# A nanobody against a carrier domain from Orrella dioscoreae

A surface that mixes greasy side chains with acids and exposed backbone poses an awkward chemical problem. Covering its nonpolar parts is favorable, but any polar group buried along with them gives up water and needs a new partner. The target here, a carrier domain-containing protein from Orrella dioscoreae, presents such a mixture, and the binder is a nanobody (VHH).

The target sequence, which may be one domain of the protein: MIRSDLSASQVQQEVRALFAQMLGLPPEHINETEPLSDYGINSVDMIDAAVKLEARFGIQFDPQTLRDLSCRGFADSIRAAGVGA

The starting nanobody: QVQLQESGGGLVQAGGSLRLSCAASGSNLADANMGWYRQAPGKQREFVAISRPRKTNYAGSVKGRFTISRDNAKNTVYLQMNSLEPEDTAVYYCNVYQSQQSYWGQGTQVTVSA

Co-folded model of the target and the binder:
């Protein structure tokens, strides 16, 4: 179920939860603005996560606008696509 | 239920090395995610390294200098810190994450002098 009326906070929480599960960490242990590569997430894992987020929110990431590969960067891109307004 | 005790901190000159230990008690932690975080004065606690049963991850700032390892028979995780820099000065905390529960040690001070 895709929720087009999610808040910006809810989008951020879902993004962080996905990466926390991928890393085996509690979500609160991930700094939202640090590059996810700082946690050792490689490009294959990053692509897999992006595909999952695209499916979850019904969007397609634009590489020109998705340059910040942090939890906040992904959340901002999702909001720019019209989710979490 | 899980109790953690860090040791091995201290004062060291830049370029030096320290090895931290974290002994865990209270349950079998072979399938736990065990790791290290640090907090410098006036800063938020930050991730350093994590050991999962089959994978490790490091913060970019410590990759190549720090090595996490574990001894499951002793329920102990280690952090070997080489090429220490003054910016590594912090209280280092052990964390165990198992069954969606997070447990913290009391921390051990690492001070790196210029």
């Amino acid at each position: 179920m895709i929720r087009s009326d999610l808040s910006a906070s809810q989008v951020q929480q879902e993004v962080r939860a996905l990466f926390a599960q991928m890393l085996g960490l509690p979500p609160e242990h991930i700094n939202e603005t640090e590059p996810l590569s700082d946690y050792g997430i490689n490009s294959v894992d990053m692509i897999d996560a992006a595909v999952k987020l695209e499916a979850r929110f019904g969007i397609q990431f634009d590489p020109q606008t998705l340059r910040d590969l942090s939890c906040r960067g992904f959340a901002d891109s999702i909001r720019a696509a019209g989710v979490g307004a | 239920q899980v109790q953690l005790q860090e040791s091995g901190g201290g004062l060291v000159q830049a370029g030096g090395s320290l090895r931290l230990s974290c002994a865990a008690s209270g349950s079998n932690l072979a399938d736990a995610n065990m790791g290290w975080y640090r907090q410098a004065p006036g800063k938020q606690r930050e991730f350093v390294a994590i050991s999962r049963p089959r994978k490790t991850n490091y913060a970019g700032s410590v990759k190549g200098r720090f090595t996490i390892s574990r001894d499951n028979a002793k329920n102990t995780v280690y952090l070997q810190m080489n090429s220490l820099e003054p910016e590594d000065t912090a209280v280092y905390y052990c964390n165990v994450y198992q069954s969606q529960q997070s447990y913290w040690g009391q921390g051990t001070q690492v001070t790196v002098s210029a």

All structures and outcomes here are computed, by predicting each complex and assessing its interface, and none is measured. Numbering runs sequentially along each chain and follows no antibody scheme. Residues belong to the binder unless marked as the target's. Each design is made from, and compared with, the best one so far, called the incumbent. The first incumbent is the starting nanobody, which cannot be placed on the target with confidence.

## The CDR2 and CDR3 loops

The first design, R52->F/Y58->W, comes out behind in the prediction. Both changes lie in CDR2, where one trades a positive charge for a ring and the other enlarges an existing ring. Neither parent nor variant has a reliable pose, so contacts cannot explain the loss.

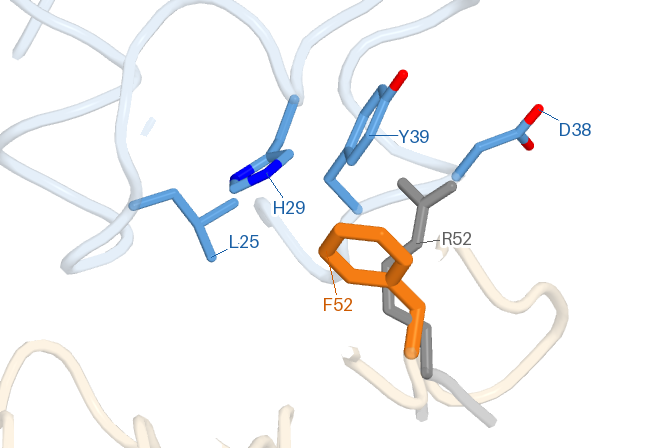
R52->F near target L25, H29, D38 and Y39, with the old binder laid onto the new pose, the old side chain gray, the new one orange and target residues blue. Each close-up shows one of several predicted models, with close polar atoms joined by dashes; the description keeps to bonds found in a majority of the models.

With K55->R/Y97->M, predicted affinity is lower. Position 55 in CDR2 stays positive, while position 97 in CDR3 swaps its ring for a flexible thioether. The placement remains uncertain, and the two effects cannot be separated.

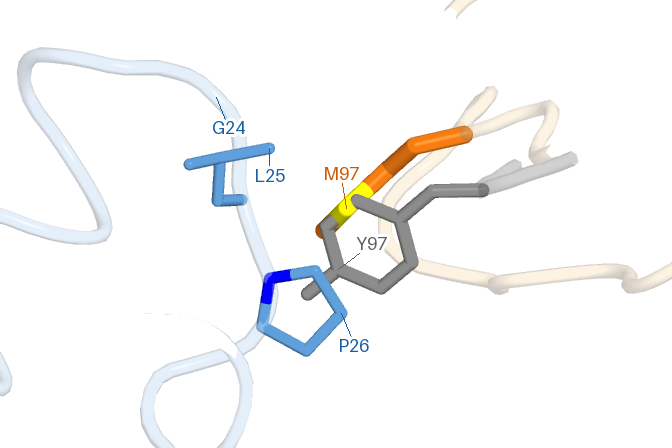
Y97->M beside target G24, L25 and P26.

N57->S/Y97->W/S102->F is predicted to diminish binding. It shortens a polar side chain in CDR2 and adds aromatic bulk to CDR3, but the extra nonpolar surface produces no convincing pose.

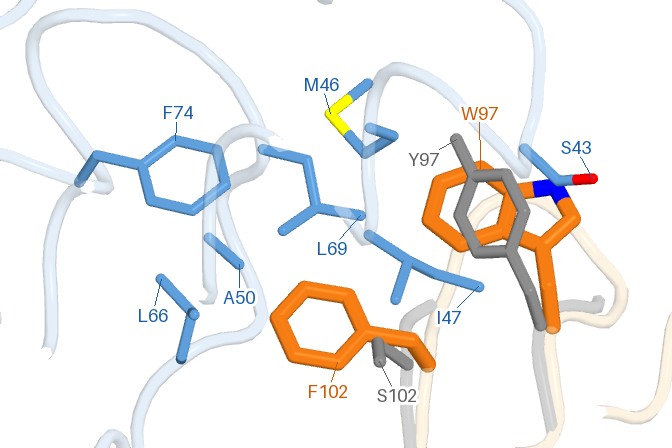
Y97->W/S102->F near target M46, I47, L66, L69 and F74, with the old binder laid onto the new pose.

N28->D/K55->R/Q100->G comes out ahead in the prediction and becomes the incumbent. The nanobody now has a credible pose, in which R55 forms a salt bridge with target D45. Neither D28 in CDR1 nor G100 in CDR3 touches the target consistently. Arginine's flat guanidinium pairs well with a carboxylate, making it a tempting explanation. But the same change lost alongside Y97->M, and its partners here may alter loop shape, so the credit belongs to the set.

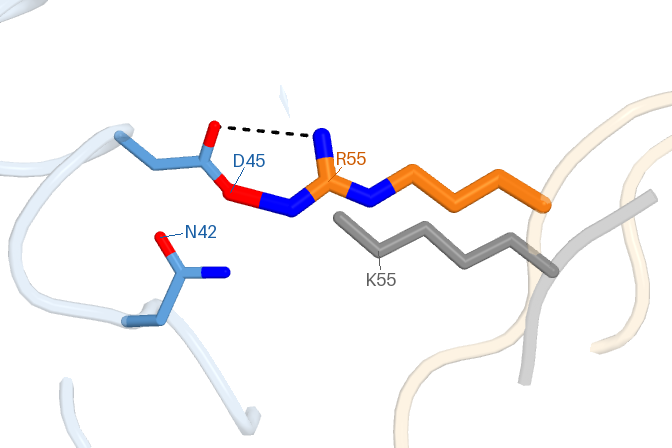
K55->R beside target N42 and D45.

## Exposed backbone around target L23 and G40

L29->F/N57->A falls far behind this incumbent in the prediction. L29 in CDR1 has no lasting target contact, whereas N57 rests against target L23 and hydrogen-bonds to the backbone of target Y39 and G40. The variant has no dependable pose. Alanine cannot make those side-chain bonds, and phenylalanine might disturb CDR1, so either could contribute.

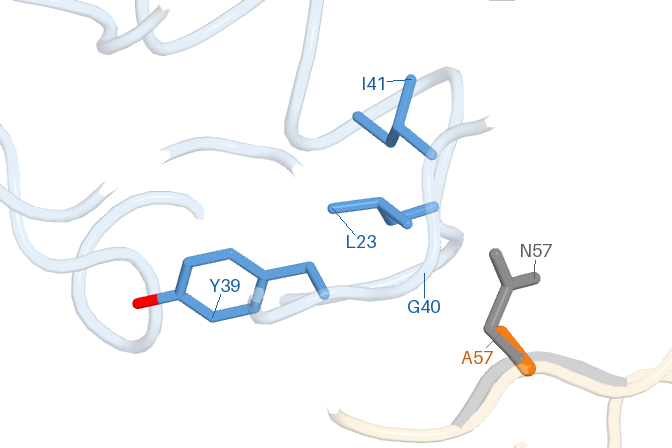
N57->A near target L23, Y39, G40 and I41, overlaid on the incumbent's pose.

For R52->W/Q98->L, predicted affinity is much lower. In the incumbent, R52 hydrogen-bonds to the backbone of target M22 and lies against target L23, while Q98 in CDR3 makes no regular contact. Both replacements are more hydrophobic, but the pose becomes uncertain and does not reveal which matters.

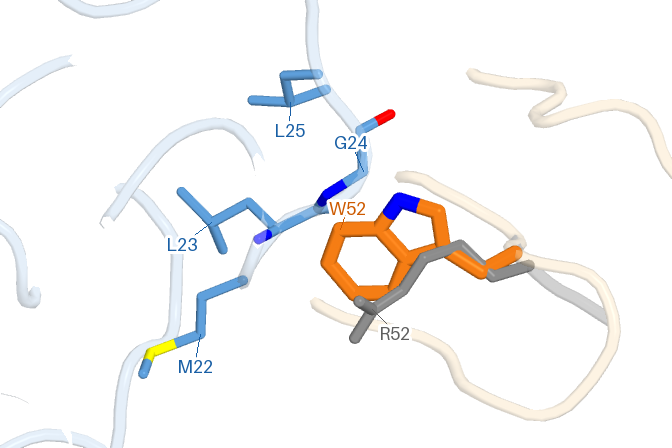
R52->W near target M22, L23, G24 and L25, overlaid on the incumbent's pose.

R55->I/N57->D/S102->D is predicted to diminish binding sharply. Isoleucine cannot keep the salt bridge to target D45, and aspartate lacks the hydrogen-bond donor of N57. S102 only grazes target P26 and H29. No clear pose survives, plausibly in part because the binder becomes more negative near an acidic surface.

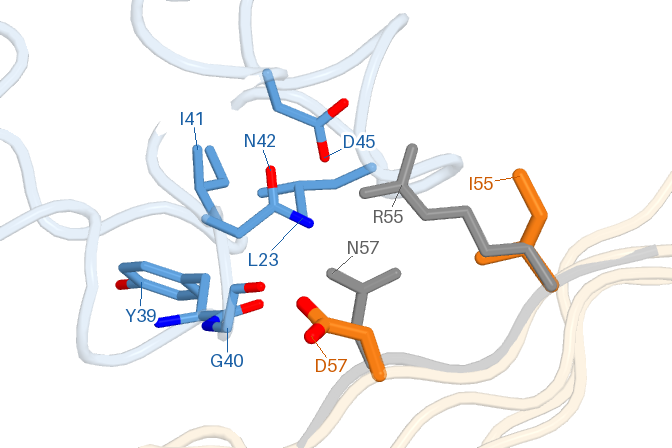
R55->I/N57->D near target L23, Y39, G40 and D45, overlaid on the incumbent's pose.

## The target loop from G24 to P26

R55->K/Y97->V comes out far behind in the prediction. Y97 normally lies across target G24, L25 and P26, a stretch suited to a broad ring, and valine is probably too short to cover it. Lysine keeps the charge used to pair with target D45 but changes the geometry. The variant cannot be placed reliably.

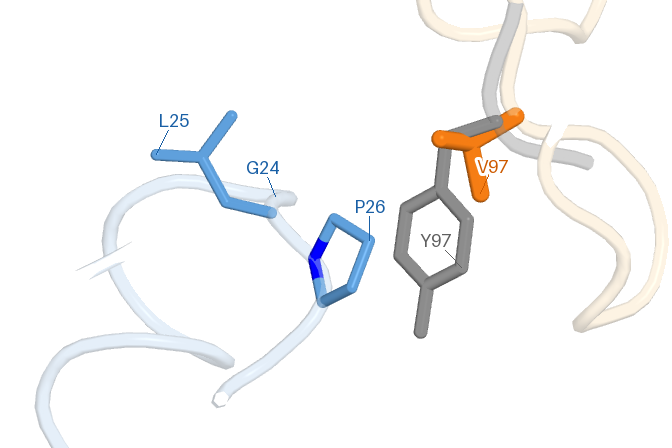
Y97->V against target G24, L25 and P26, overlaid on the incumbent's pose.

With N33->H/Y97->F/S102->T, predicted affinity is far lower. N33 in CDR1 sits against target G24 and hydrogen-bonds to its backbone, an arrangement that a bulkier imidazole may not reproduce. Position 97 loses only its hydroxyl, and position 102 gains a methyl group. Modest as these changes look, together they leave the pose unresolved.

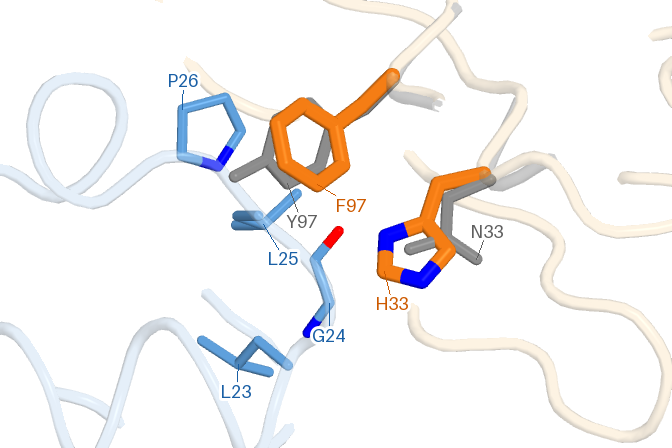
N33->H/Y97->F near target L23, G24, L25 and P26, overlaid on the incumbent's pose.

Y58->H/Y97->V is predicted to diminish binding. Y58 bonds to target G40 backbone to backbone, which histidine could in principle also do, yet no trustworthy pose emerges. Valine at 97 has now lost with two different partners, casting suspicion on removal of the ring without isolating it.

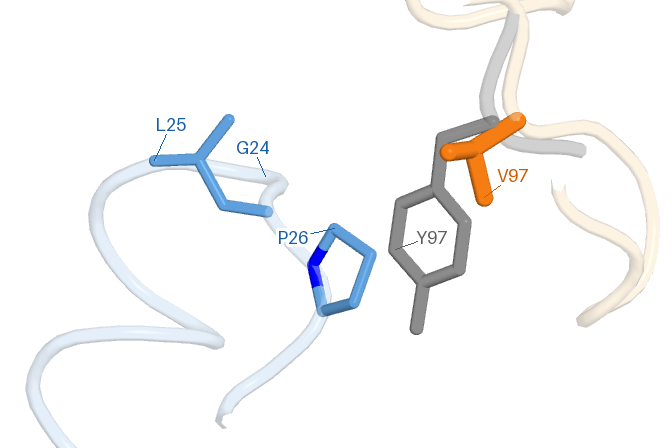
Y97->V beside target G24, L25 and P26, with the variant placed in the incumbent's pose.

## Around target L23, L25 and Y39

R52->W/N57->A is predicted to boost binding, and both changes are carried forward. Where arginine bonded to the backbone of target M22, W52 bonds to that of target L23 and packs against both target L23 and L25. An indole suits such a spot, since it offers a donor on the edge of a large nonpolar face. A57 gives up asparagine's hydrogen bonds and settles against target Y39.

The whole pose shifts as well. Framework F47 leaves target L25 for target E34 and gains a backbone hydrogen bond to target N31. I50 meets target Y39, and Y58 loses its bond to target G40. Each change earlier belonged to a heavily losing design, so either they need one another or their earlier partners caused the damage.

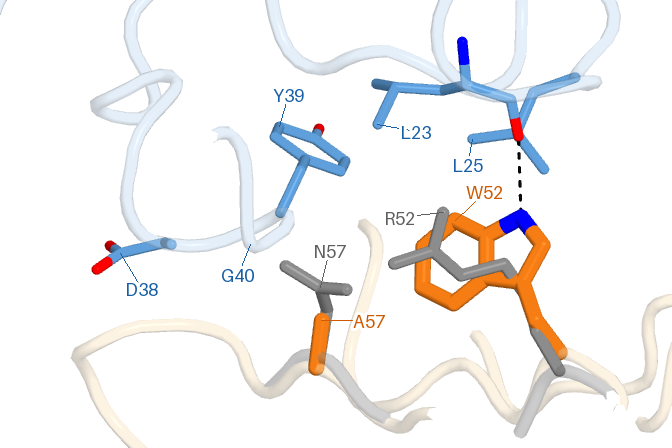
R52->W/N57->A among target L23, L25, D38, Y39 and G40, with the old binder laid onto the new pose.

R55->G/N95->R lands far behind the new incumbent in the prediction. In the shifted pose, R55 hydrogen-bonds to the backbone of target Y39, and N95 in CDR3 just brushes target H29. Glycine removes the side chain at 55, while arginine may crowd position 95. The variant has no settled pose to distinguish these possibilities.

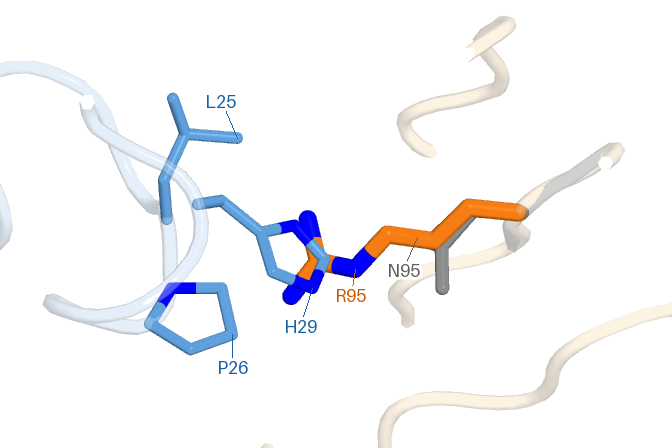
N95->R near target L25, P26 and H29, overlaid on the incumbent's pose.

I50->F/Y58->L has much lower predicted affinity. I50 in CDR2 fits against target L25 and Y39, whereas Y58 now makes only glancing contact with target D38. A rigid phenyl ring may be too large for the space isoleucine fills, though with two changes and an uncertain pose this remains an inference.

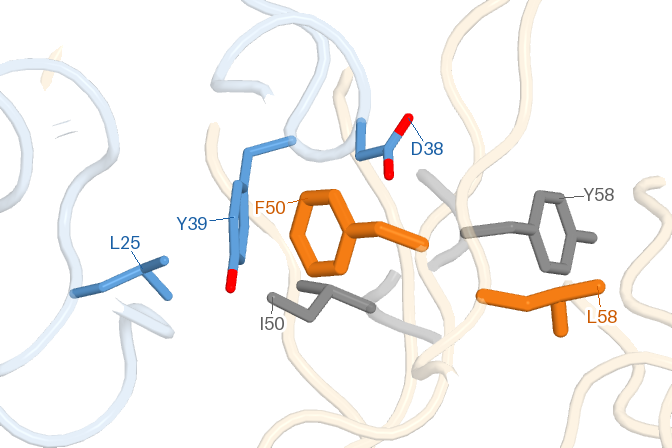
I50->F/Y58->L near target L25, D38 and Y39.

With N33->I/Q101->E, predicted affinity is higher, and this design becomes the incumbent. Position 33 exchanges its hydrogen bond to the backbone of target G24 for nonpolar contact with target L25. Position 101 in CDR3 has no persistent contact before or after. Elsewhere, S102 gains a hydrogen bond to target H29, while I50 loses touch with target L25 and Y97 with target G24. Covering the leucine may be worth more than a hydrogen bond that competes with water, but an indirect contribution from E101 cannot be excluded.

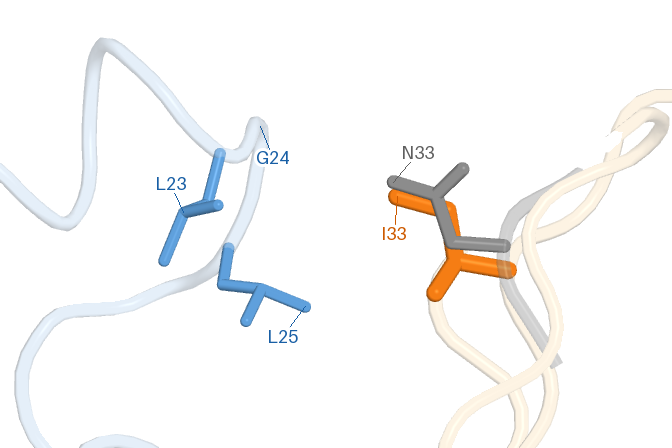
N33->I beside target L23, G24 and L25.

## The flanks at target P26 and Y39

Y58->K/Y97->E is predicted to diminish binding greatly. Y58 only skims target D38, but Y97 covers target L25 and P26, where a carboxylate would probably be costly to bury. Any attraction between lysine and target D38 is not enough to preserve a reliable pose.

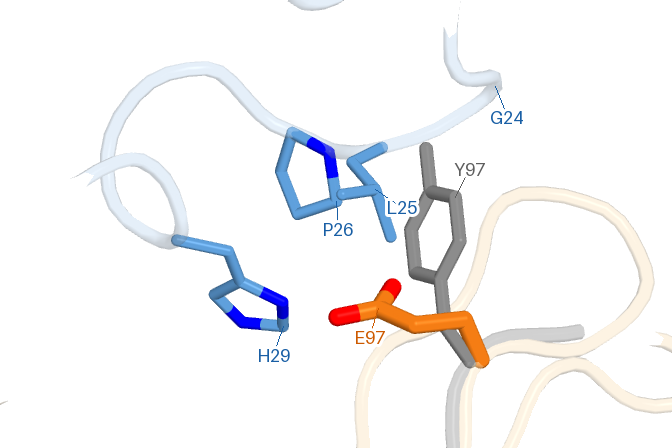
Y97->E near target G24, L25, P26 and H29, overlaid on the incumbent's pose.

Y58->E/Y97->T also comes out far behind in the prediction, with no clear placement. Glutamate may repel target D38, and threonine offers target L25 and P26 much less surface than tyrosine. Since opposite charges at 58 both accompany large losses, the shared removal of aromatic rings is the simpler reading.

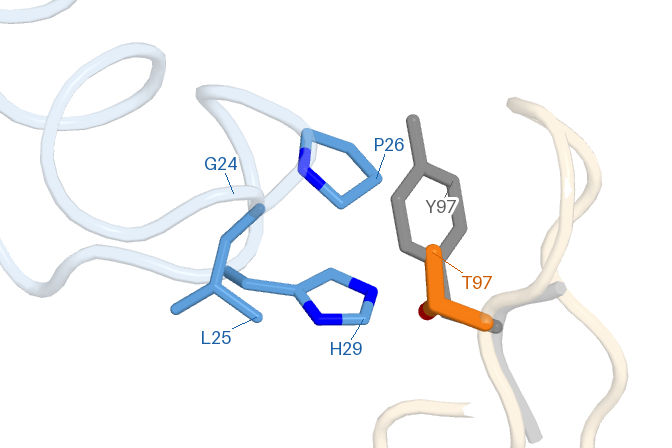
Y97->T near target G24, L25, P26 and H29.

For A57->S/Y97->F, predicted affinity is much lower. One hydroxyl is added where alanine meets target Y39, and another is removed from the ring over target L25 and P26. The pose becomes doubtful. Burying serine could carry a penalty, but Y97 shows no hydrogen bond to the target, so the contacts do not say why its hydroxyl might matter.

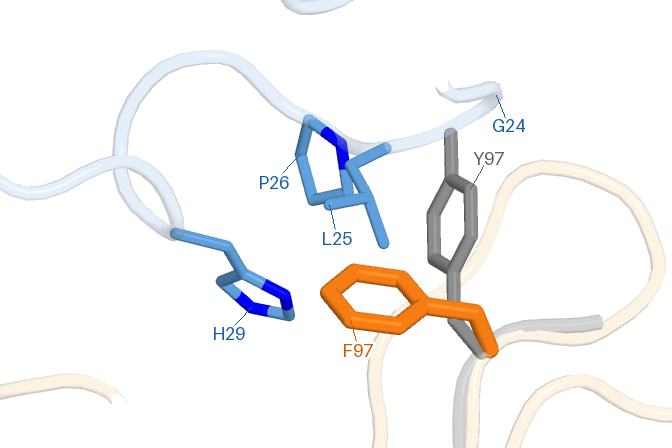
Y97->F near target G24, L25, P26 and H29, overlaid on the incumbent's pose.

W52->F/A57->S/Y97->F likewise ends up far behind in the prediction, again without a secure pose. Phenylalanine at 52 has no side-chain donor for the backbone of target L23 and less area to lay over the target leucines. The other two changes already lose heavily together, so its own cost is unknown.

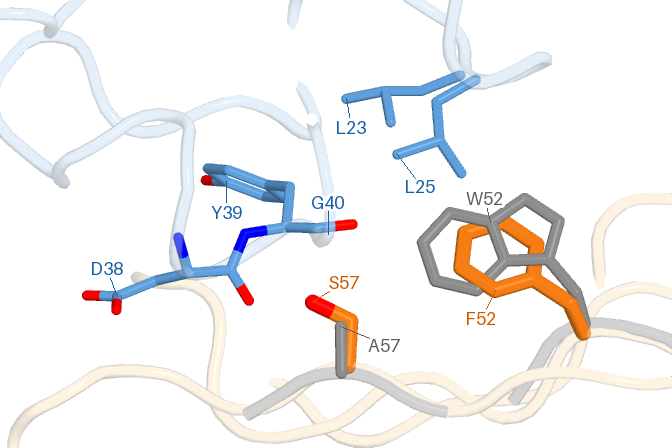
W52->F/A57->S among target L23, L25, D38, Y39 and G40, overlaid on the incumbent's pose.

R55->H/N95->T is predicted to diminish binding substantially. Here the pose can still be read: H55 loses the hydrogen bond to the backbone of target Y39 and finds no stable replacement. T95 brushes target H29 much as asparagine does, and framework Y37 moves its hydrogen bond to the backbone of that histidine. The shorter reach at 55 is the likeliest cause, although it is not tested alone.

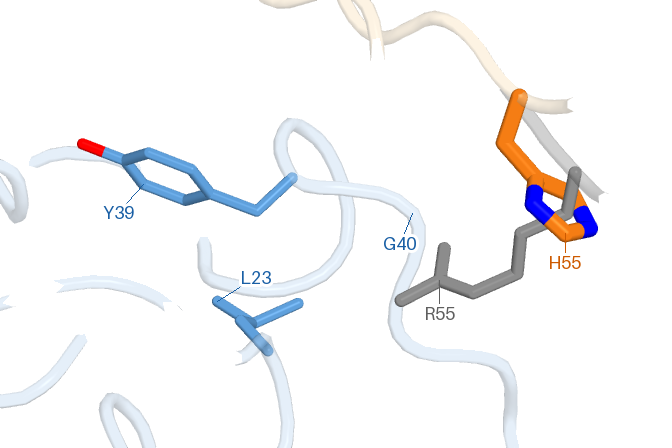
R55->H near target L23, Y39 and G40.

## The interface as a whole

The best design carries N28->D/N33->I/R52->W/K55->R/N57->A/Q100->G/Q101->E. It comes out far ahead of the start in the prediction, although its modelled interface is only moderately confident.

Its sequence: QVQLQESGGGLVQAGGSLRLSCAASGSDLADAIMGWYRQAPGKQREFVAISWPRRTAYAGSVKGRFTISRDNAKNTVYLQMNSLEPEDTAVYYCNVYQSGESYWGQGTQVTVSA

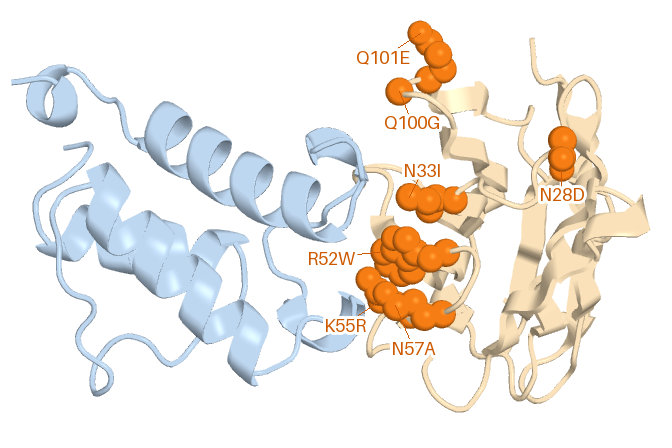
The whole final complex, with the target pale blue, the binder pale orange and side chains that differ from the start as orange spheres.

The predictions favor nonpolar cover over the target's leucines, proline and tyrosine. That means a large ring with a donor at 52 for target L23 and L25, a branched aliphatic residue at 33 for target L25, and tyrosine at 97 for target L25 and P26. Around target Y39 they favor isoleucine at 50, a small nonpolar residue at 57, and arginine at 55 to reach the backbone.

The framework also carries much of the modelled interface, though these positions are never varied. F47 lies against target E34, D38 and Y39, G60 makes backbone hydrogen bonds to target E34 and D38, and K63 forms a salt bridge with target D38. Y37 and W104 flank target H29, helped by the hydrogen bond from S102 in CDR3.

The predictions disfavor designs that replace Y97 or Y58, shorten R55, enlarge I50, or put acids at 57 and 102. Because every change arrives with at least one other, these are preferences among combinations. The favored combination fits nonpolar side chains closely to the target's greasy patch while keeping donors within reach of its exposed backbone.